Designing a minibinder for a SnoaL-like protein

The target is a SnoaL-like domain-containing protein from Planctomycetia, and the sequence used here may be just one domain of it.

Target sequence: MPASPDPSTPPSLQVAQELIDRFLDSIDPAFRAGGAHVDDDEVHRRNVALLHGVFEAVGLGDFEAYGRTCHEDVTLEIAGSSSVPFLGTWEGRAEVVDATRRNFGMLESQQPEIRSLAAQGDHVVVVMRETGRYIATGDPYAYHSAVVFTFEDGLVRRIREFIADGPPAVA

The site is a largely helical surface, edged by strands and loops, that mixes hydrophobic and polar side chains. The binder is a 76-residue protein with three helices.

Starting binder sequence: SLRSIIEQAEDALDIVIRRLSGSEREFFESYLDRLEEIVRDYEEEGEDEEEAVQRVIRLLRGLQATLSFLAVLRNN

This is the structural model for those sequences.
């Protein structure tokens, strides 16, 4: 059921076409970097691969697959700017999955971008940026965040996210 | 059309996948399985077209995020 009151929003097929065009334009830049690998440690590579699975599941809206990446005792903490409508702490797989579904359900037109990543011990730190729009108000947002994922037994054990939401650096 | 969009997405994925191997390639191959599910649900199971389009949009956004993940790994 379409619920977009914004007359400037393109038809959904036009949005899909624009996303394909952007993806195609992004391929060569992604491959041009001289690939310096961060670390050859097997545990770090495994945790980075698991983290990719987490981002894939959430990005696809497949929250059942997301739940399968989580330890049964997983915890989620989201802290940061008071303007972010989904700050909080959740414990246990069911609560964390429900919270994530609800939190992502507040947003539309999300354009996430991973800016850097570091693996150390049993954790991976991700620095990222995301733009989008709040469904409730139609207002745009621009998040800058750092997320610490802790892994145990090949599963996500703890997620701590710190979000700054502020004006674009330059207009 | 939705079918044209899906075919373009498959072609775009093939471009990336052919340039990769190992675990980096696997990051992208799962999206082909997801596209197949969308096609099956829409064409065989009668899923509403707007629902199918929204699933494709989410997939394409995830794909963009996966490409940025790859770019970070290769630059660091």
């Amino acid at each position: 059921m379409p619920a977009s009151p914004d007359p400037s929003t393109p038809p959904s097929l036009q949005v899909a076409q624009e996303l394909i065009d952007r993806f195609l334009d992004s391929i060569d830049p992604a491959f041009r970097a001289g690939g310096a690998h961060v670390d050859d440690d097997e545990v770090h590579r495994r945790n980075v691969a698991l983290l990719h699975g987490v981002f894939e599941a959430v990005g696809l809206g497949d929250f059942e697959a997301y739940g399968r990446t989580c330890h049964e005792d997983v915890t989620l903490e989201i802290a940061g700017s008071s303007s972010v409508p989904f700050l909080g702490t959740w414990e246990g797989r069911a609560e964390v999955v429900d919270a994530t579904r609800r939190n992502f359900g507040m947003l539309e037109s999300q354009q996430p971008e991973i800016r850097s990543l570091a693996a150390q011990g049993d954790h991976v730190v991700v620095v990222m940026r995301e733009t989008g729009r709040y469904i409730a108000t139609g207002d745009p947002y621009a998040y800058h965040s750092a997320v610490v994922f802790t892994f145990e037994d090949g599963l996500v054990r703890r997620i701590r996210e710190f979000i700054a939401d502020g004006p674009p650096a330059v207009a | 059309s939705l079918r044209s969009i899906i075919e373009q997405a498959e072609d775009a994925l093939d471009i990336v996948i052919r340039r990769l191997s190992g675990s980096e390639r696997e990051f992208f191959e799962s999206y082909l399985d997801r596209l197949e599910e969308i096609v099956r649900d829409y064409e065989e199971e009668g899923e509403d077209e707007e629902e199918a389009v929204q699933r494709v949009i989410r997939l394409l956004r995830g794909l963009q995020a996966t490409l940025s993940f790859l770019a970070v790994l290769r630059n660091n």

All structures and binding verdicts here come from computation, with no experiment behind them. Each variant makes substitutions in the reference, meaning the best binder so far, and is judged against it.

1. What does Q8R do in the binder's first helix? Result: the variant is predicted to bind better. The old glutamine hydrogen-bonds to target Gln17 and rests against target Ile20. Arginine keeps the Ile20 contact and trades the hydrogen bond for a salt bridge with target Asp21. Its long, positively charged side chain suits a spot where a hydrophobic residue adjoins an acid, which probably explains the gain. Elsewhere, binder Tyr31 acquires a hydrogen bond to target Glu56. Q8R is carried forward.

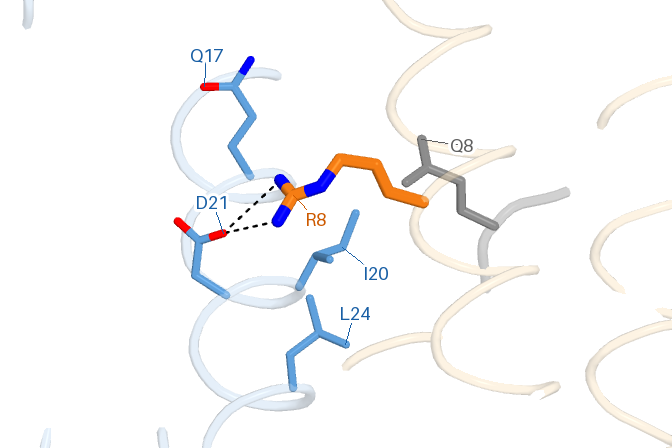
Q8R beside target Gln17, Ile20, Asp21 and Leu24, with the old side chain in gray, the new one in orange and the target's residues in blue. Dashes in these pictures mark polar contacts in a single prediction; the text counts only contacts that most of the models share.

2. How do G62A and L67Y fare together in the third helix? Result: predicted binding improves. Binder Gly62 only grazes the target, whereas alanine brings a methyl group against target Gly59 and Leu60, and generally favors a helix too. Binder Leu67 touches target Phe23, Ser26, Ile27 and Ala30; tyrosine concentrates on Phe23 and Ile27, plausible partners for an aromatic ring. Binder Arg34 also gains a salt bridge with target Glu56. Neither substitution can be credited separately, and both enter the reference.

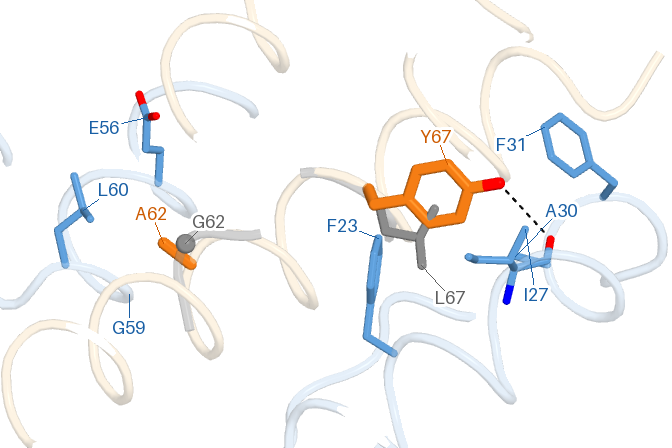
G62A and L67Y with target Phe23, Ile27, Gly59, Leu60 and their neighbors.

3. What follows from L63A and Q64A, two adjacent alanines? Result: this pair is predicted to bind far worse. Binder Leu63 lies against target Phe23, and binder Gln64 against target Pro112, hydrogen-bonding to its backbone. The alanines hardly reach either partner, and the salt bridge from binder Arg34 disappears as well. Shortening both neighbors may leave this stretch of helix poorly supported, though their shares of the loss are unknown. The reference stays as it is.

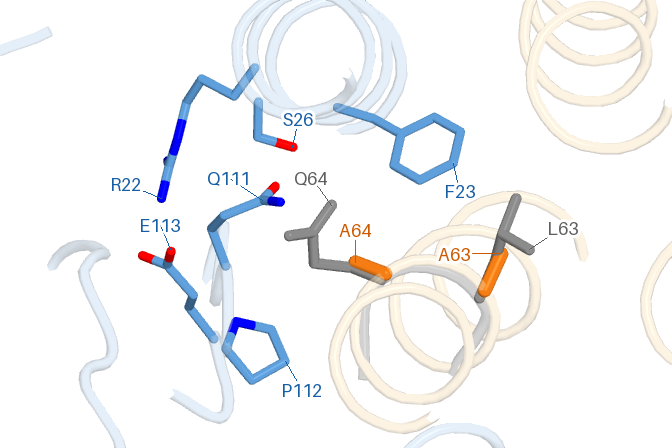
L63A and Q64A near target Phe23, Gln111 and Pro112.

4. What about L63E with F69Y? Result: the prediction is far worse binding. No reliable pose emerges, so we can reason only from the old contacts. Binder Phe69 occupies a mostly hydrophobic pocket formed by target Val48, Leu51, His52, Phe55, Ile114 and Leu117. Tyrosine would bring a hydroxyl into that pocket, while glutamate at binder position 63 would put a charge against target Phe23. Either could be costly, since polar groups give up water when buried. Neither is kept.

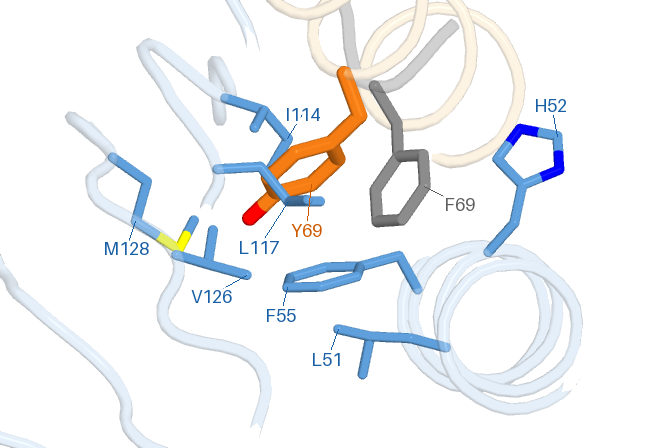
F69Y, laid onto the earlier design's pose, among target Leu51, His52, Phe55, Ile114 and Leu117.

5. Suppose the same positions receive L63F and F69L? Result: this variant, too, is expected to bind far worse. Its placement on the target is uncertain. Both new residues are hydrophobic, so the trouble may be shape: phenylalanine could crowd target Phe23, and leucine could underfill the pocket that held binder Phe69. The reference is unchanged.

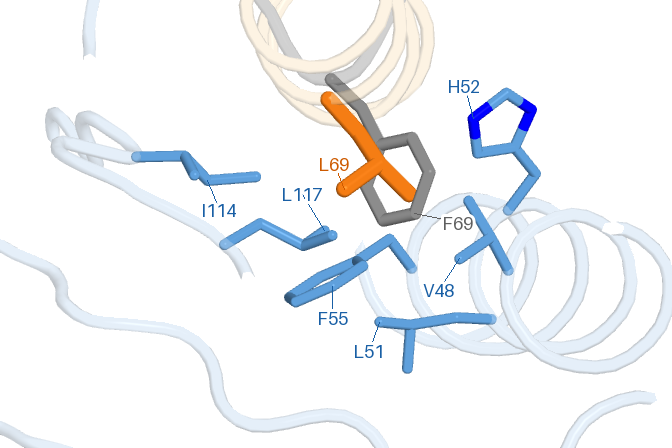
F69L with target Val48, Leu51, His52, Phe55, Ile114 and Leu117.

6. How does the binder respond to V16A and Q64S? Result: it is predicted to bind better. Alanine at binder position 16 still reaches target Phe23 and Ile27, as valine did. Serine at binder position 64 stays against target Pro112 but lacks glutamine's hydrogen bond to the backbone, so that bond appears dispensable here. Smaller side chains might let the helices settle more comfortably, but the contacts do not explain the gain. Both substitutions are adopted.

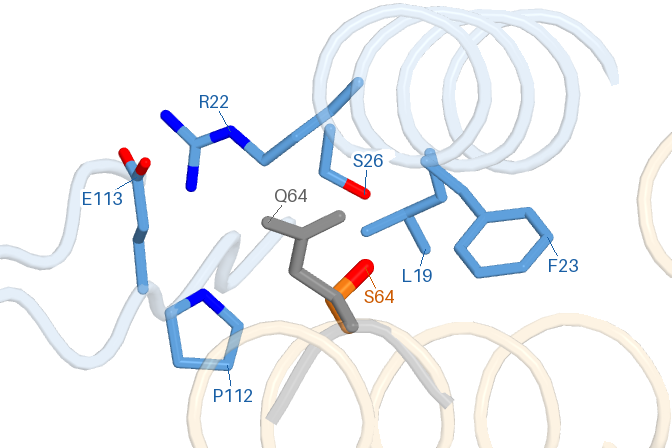
Q64S near target Phe23, Ser26, Pro112 and Glu113.

7. What happens with I5V and L63A? Result: computed binding is better. Binder Ile5 touches target Gln17, and valine touches target Leu13 as well. Alanine at binder position 63 now maintains the contact with target Phe23. Binder Leu2 also meets target Leu13, and binder Arg58 gains a hydrogen bond to the backbone of target Leu60, suggesting a small shift in seating. L63A was part of the loss in variant 3, so its effect may depend on its surroundings, or Q64A may have caused that loss. This variant becomes the reference.

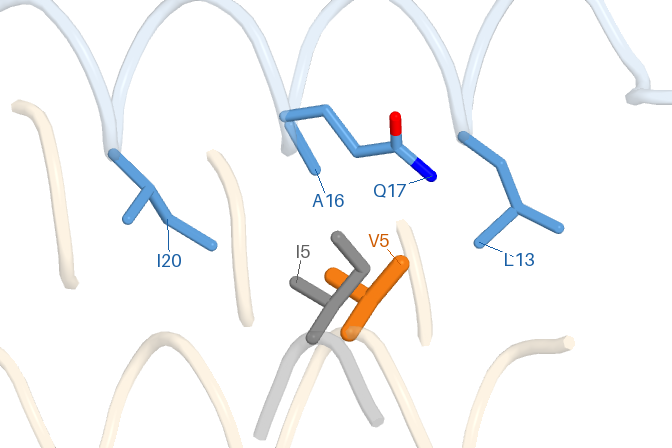
I5V alongside target Leu13, Ala16, Gln17 and Ile20.

8. Where do R8E, A9F, R19K and F69L lead? Result: they lead to far worse predicted binding. Glutamate at binder position 8 hydrogen-bonds to target Gln17, but replaces the salt bridge to target Asp21 with a close approach of like charges. Lysine at binder position 19 loses arginine's hydrogen bond to the backbone of target Ile27. Leucine at binder position 69 retains only target His52 and Ile114 from the pocket. Phenylalanine at binder position 9 adds target Phe23 to its contact with Ile20, apparently too little to compensate. With several plausible causes, none takes the blame alone, and all four substitutions are dropped.

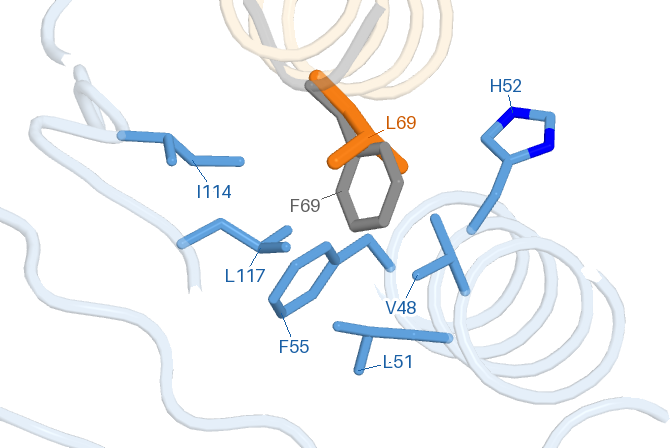
F69L in the pocket of target Val48, Leu51, His52, Phe55, Ile114 and Leu117.

9. What is the effect of R34H, L59A, L60I and Y67D? Result: the variant is modelled as binding far worse. It has no dependable pose, leaving the old contacts as our only clues. Histidine is unlikely to reproduce the salt bridge from binder Arg34 to target Glu56, and aspartate would set a charge where binder Tyr67 meets target Phe23 and Ile27. Binder Leu60 nestles among target Ala16, Leu19 and Ile20, where isoleucine's different branching might fit poorly. Binder Leu59 has little contact to lose. The reference stands.

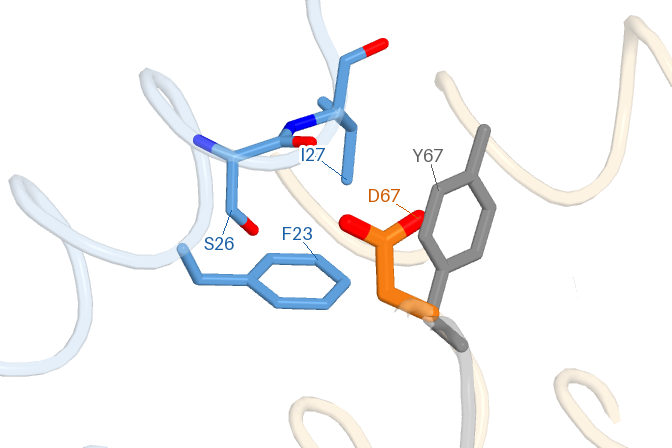
Y67D, laid onto the earlier design's pose, beside target Phe23, Ser26 and Ile27.

10. How do T66S and V72A play out? Result: binding is predicted to be far worse. Binder Thr66 rests on target His52 and Glu56, while serine offers a hydrogen bond to His52 instead. Binder Val72 spans target Gly35, Ala36 and the stretch from Ile114 to Leu117. Alanine packs only against Ile114, although its backbone hydrogen-bonds to that of target Ala36, a bond that binder Asn75 loses. In this setting, the new bonds seem not to repay the lost packing. Neither substitution is retained.

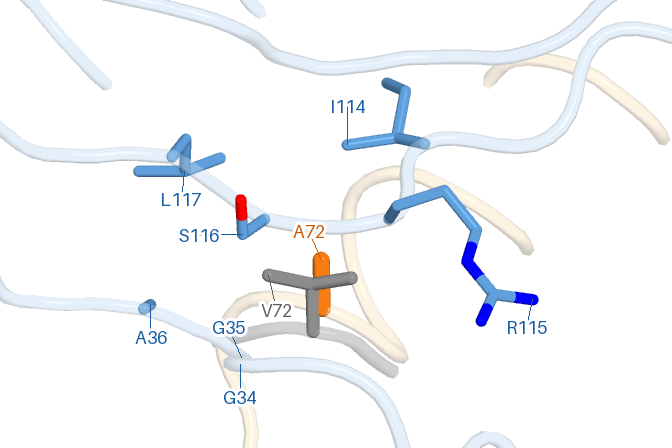
V72A between target Gly35 and Ala36 and target Ile114 to Leu117.

11. What comes of pairing F69L with N76M? Result: the pair is predicted to bind worse. Leucine at binder position 69 again touches target His52 and Ile114 but misses Val48, Leu51, Phe55 and Leu117. At the binder's tail, Asn76 lies against target Ala36 and Val38 and hydrogen-bonds to the Val38 backbone; methionine lacks that amide group and only brushes the surface. Binder Asn75 also loses its backbone bond to target Ala36. Both changes plausibly contribute, and the reference holds.

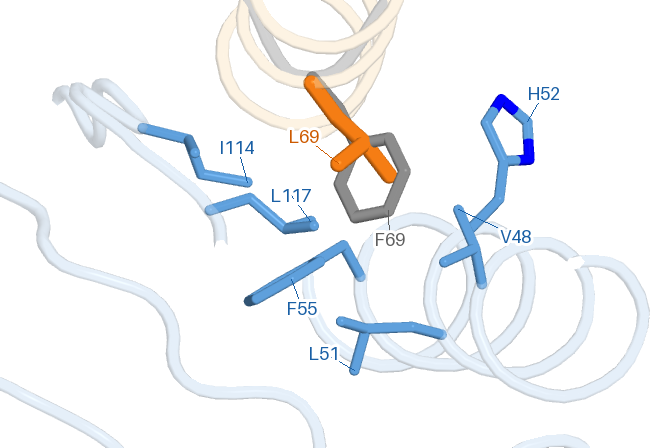
F69L surrounded by target Val48, Leu51, His52, Phe55, Ile114 and Leu117.

12. What does V72A do by itself? Result: far worse binding is predicted. The binder no longer has a convincing pose. Because the substitution stands alone, we can assign it the loss. In this reference, valine's branched side chain probably secures the end of the third helix between target Ala36 and the stretch from Ile114 to Leu117. Valine stays.

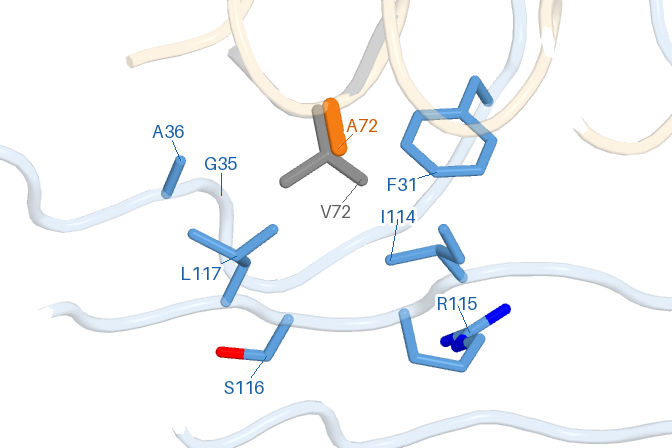
V72A near target Gly35, Ala36, Ile114 and Leu117.

13. And E49A on its own? Result: predicted binding is about the same. Binder Glu49 only skims target Leu13, and alanine makes no consistent contact. The position seems peripheral, with little to gain or lose from this swap. The reference keeps its glutamate.

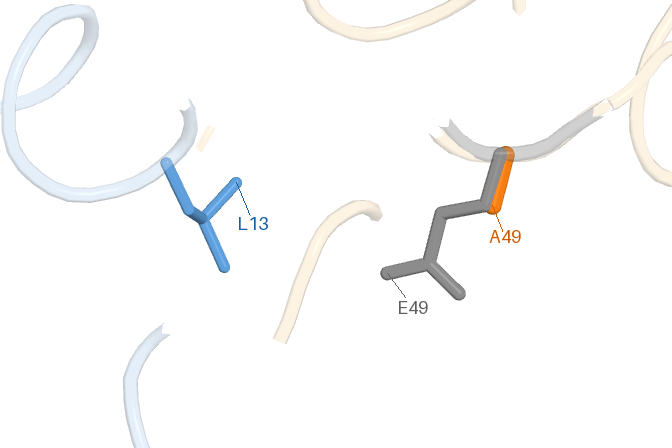
E49A next to target Leu13.

14. What happens when V53A accompanies V72A? Result: the variant is expected to bind far worse. No trustworthy pose is found. Binder Val53 covers target Ser12 and Leu13, so the pair removes hydrophobic bulk near both ends of the third helix. Since V72A alone produces a large loss in this reference, we learn little about V53A. Both are set aside.

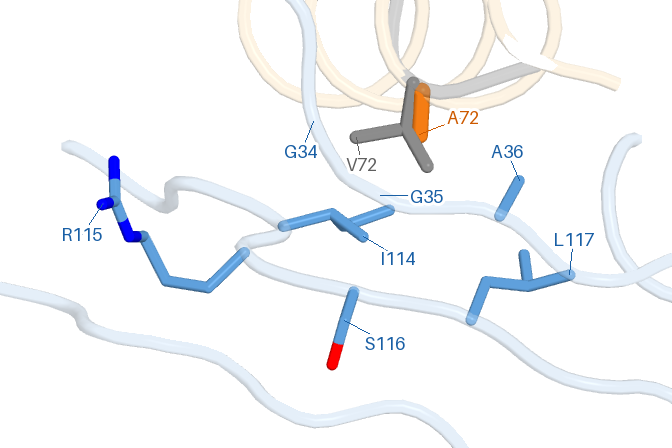
V72A with target Gly34 to Ala36 and Ile114 to Leu117.

15. How do I15Q, F27I, T66S and V72A behave together? Result: the combination is predicted to bind better. Glutamine at binder position 15 largely gives up isoleucine's contact with target Ile27. Isoleucine at binder position 27 keeps phenylalanine's contact with target His52 but leaves Glu56. Binder Ser66 both touches and hydrogen-bonds to target His52. Binder Ala72 leaves target Ile114 to Leu117 and sits against target Gly34 and Gly35, with a backbone hydrogen bond to Ala36; this time binder Asn75 keeps its own bond to Ala36.

Only I15Q and F27I separate this variant from variant 10, so one or both reverse the outcome. They may let the binder adopt a seating that suits the smaller residues, although the contacts leave the mechanism unclear. All four are carried forward.

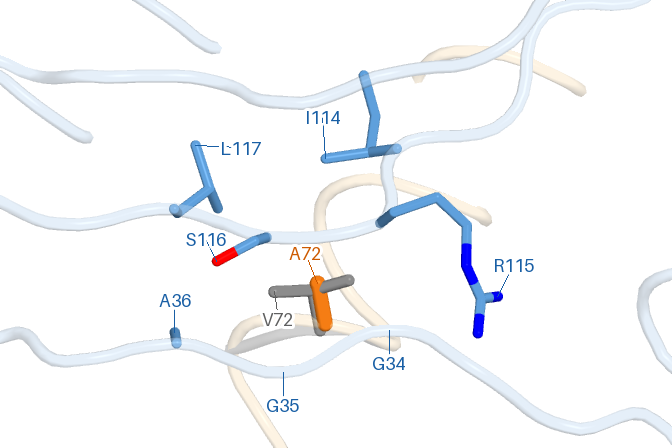
V72A shown with target Gly34, Gly35, Ala36 and Ile114 to Leu117.

Variant 15 is the best design overall. Its modelled interface is confident, and it is predicted to bind far better than the start. It carries I5V, Q8R, I15Q, V16A, F27I, G62A, L63A, Q64S, T66S, L67Y and V72A.

Final binder sequence: SLRSVIERAEDALDQAIRRLSGSEREIFESYLDRLEEIVRDYEEEGEDEEEAVQRVIRLLRAASASYSFLAALRNN

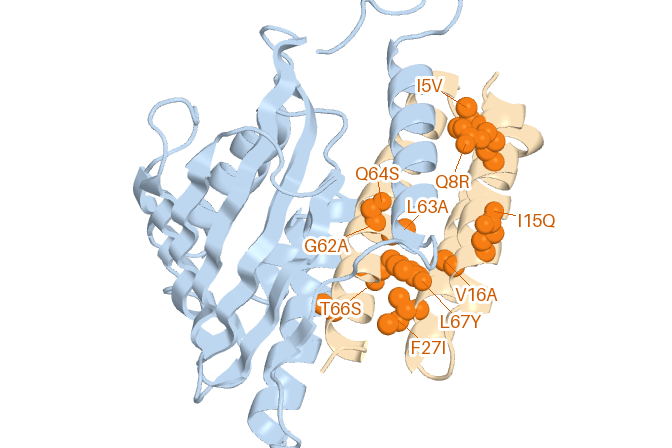
The whole final complex, with the target in pale blue, the binder in pale orange and side chains that differ from the start as orange spheres.

What, then, does this target want? The predictions favor phenylalanine at binder position 69, filling the pocket around target Leu51, Phe55 and Leu117. Every replacement comes with worse predicted binding, though none is tested alone. They also favor hydrophobic cover for target Phe23 and Ile27, supplied by binder Tyr67 with the small Ala16 and Ala63. Binder Val53, Ile57 and Leu60 line the target helix running from Ser12 to Ile20, and binder Ala62 fits against target Gly59 and Leu60.

Among polar contacts, the clearest preference is for arginine at binder position 8, facing target Asp21. The best design also uses binder Arg19, Arg58 and Asn76 to reach the target's backbone, and binder Ser66 to reach target His52.

The predictions argue against acids at binder positions 8, 63 and 67 and against a smaller or more polar residue at 69, although each warning rests on combined substitutions. Binder position 72 depends on context: valine is favored, except where alanine arrives together with I15Q, F27I and T66S.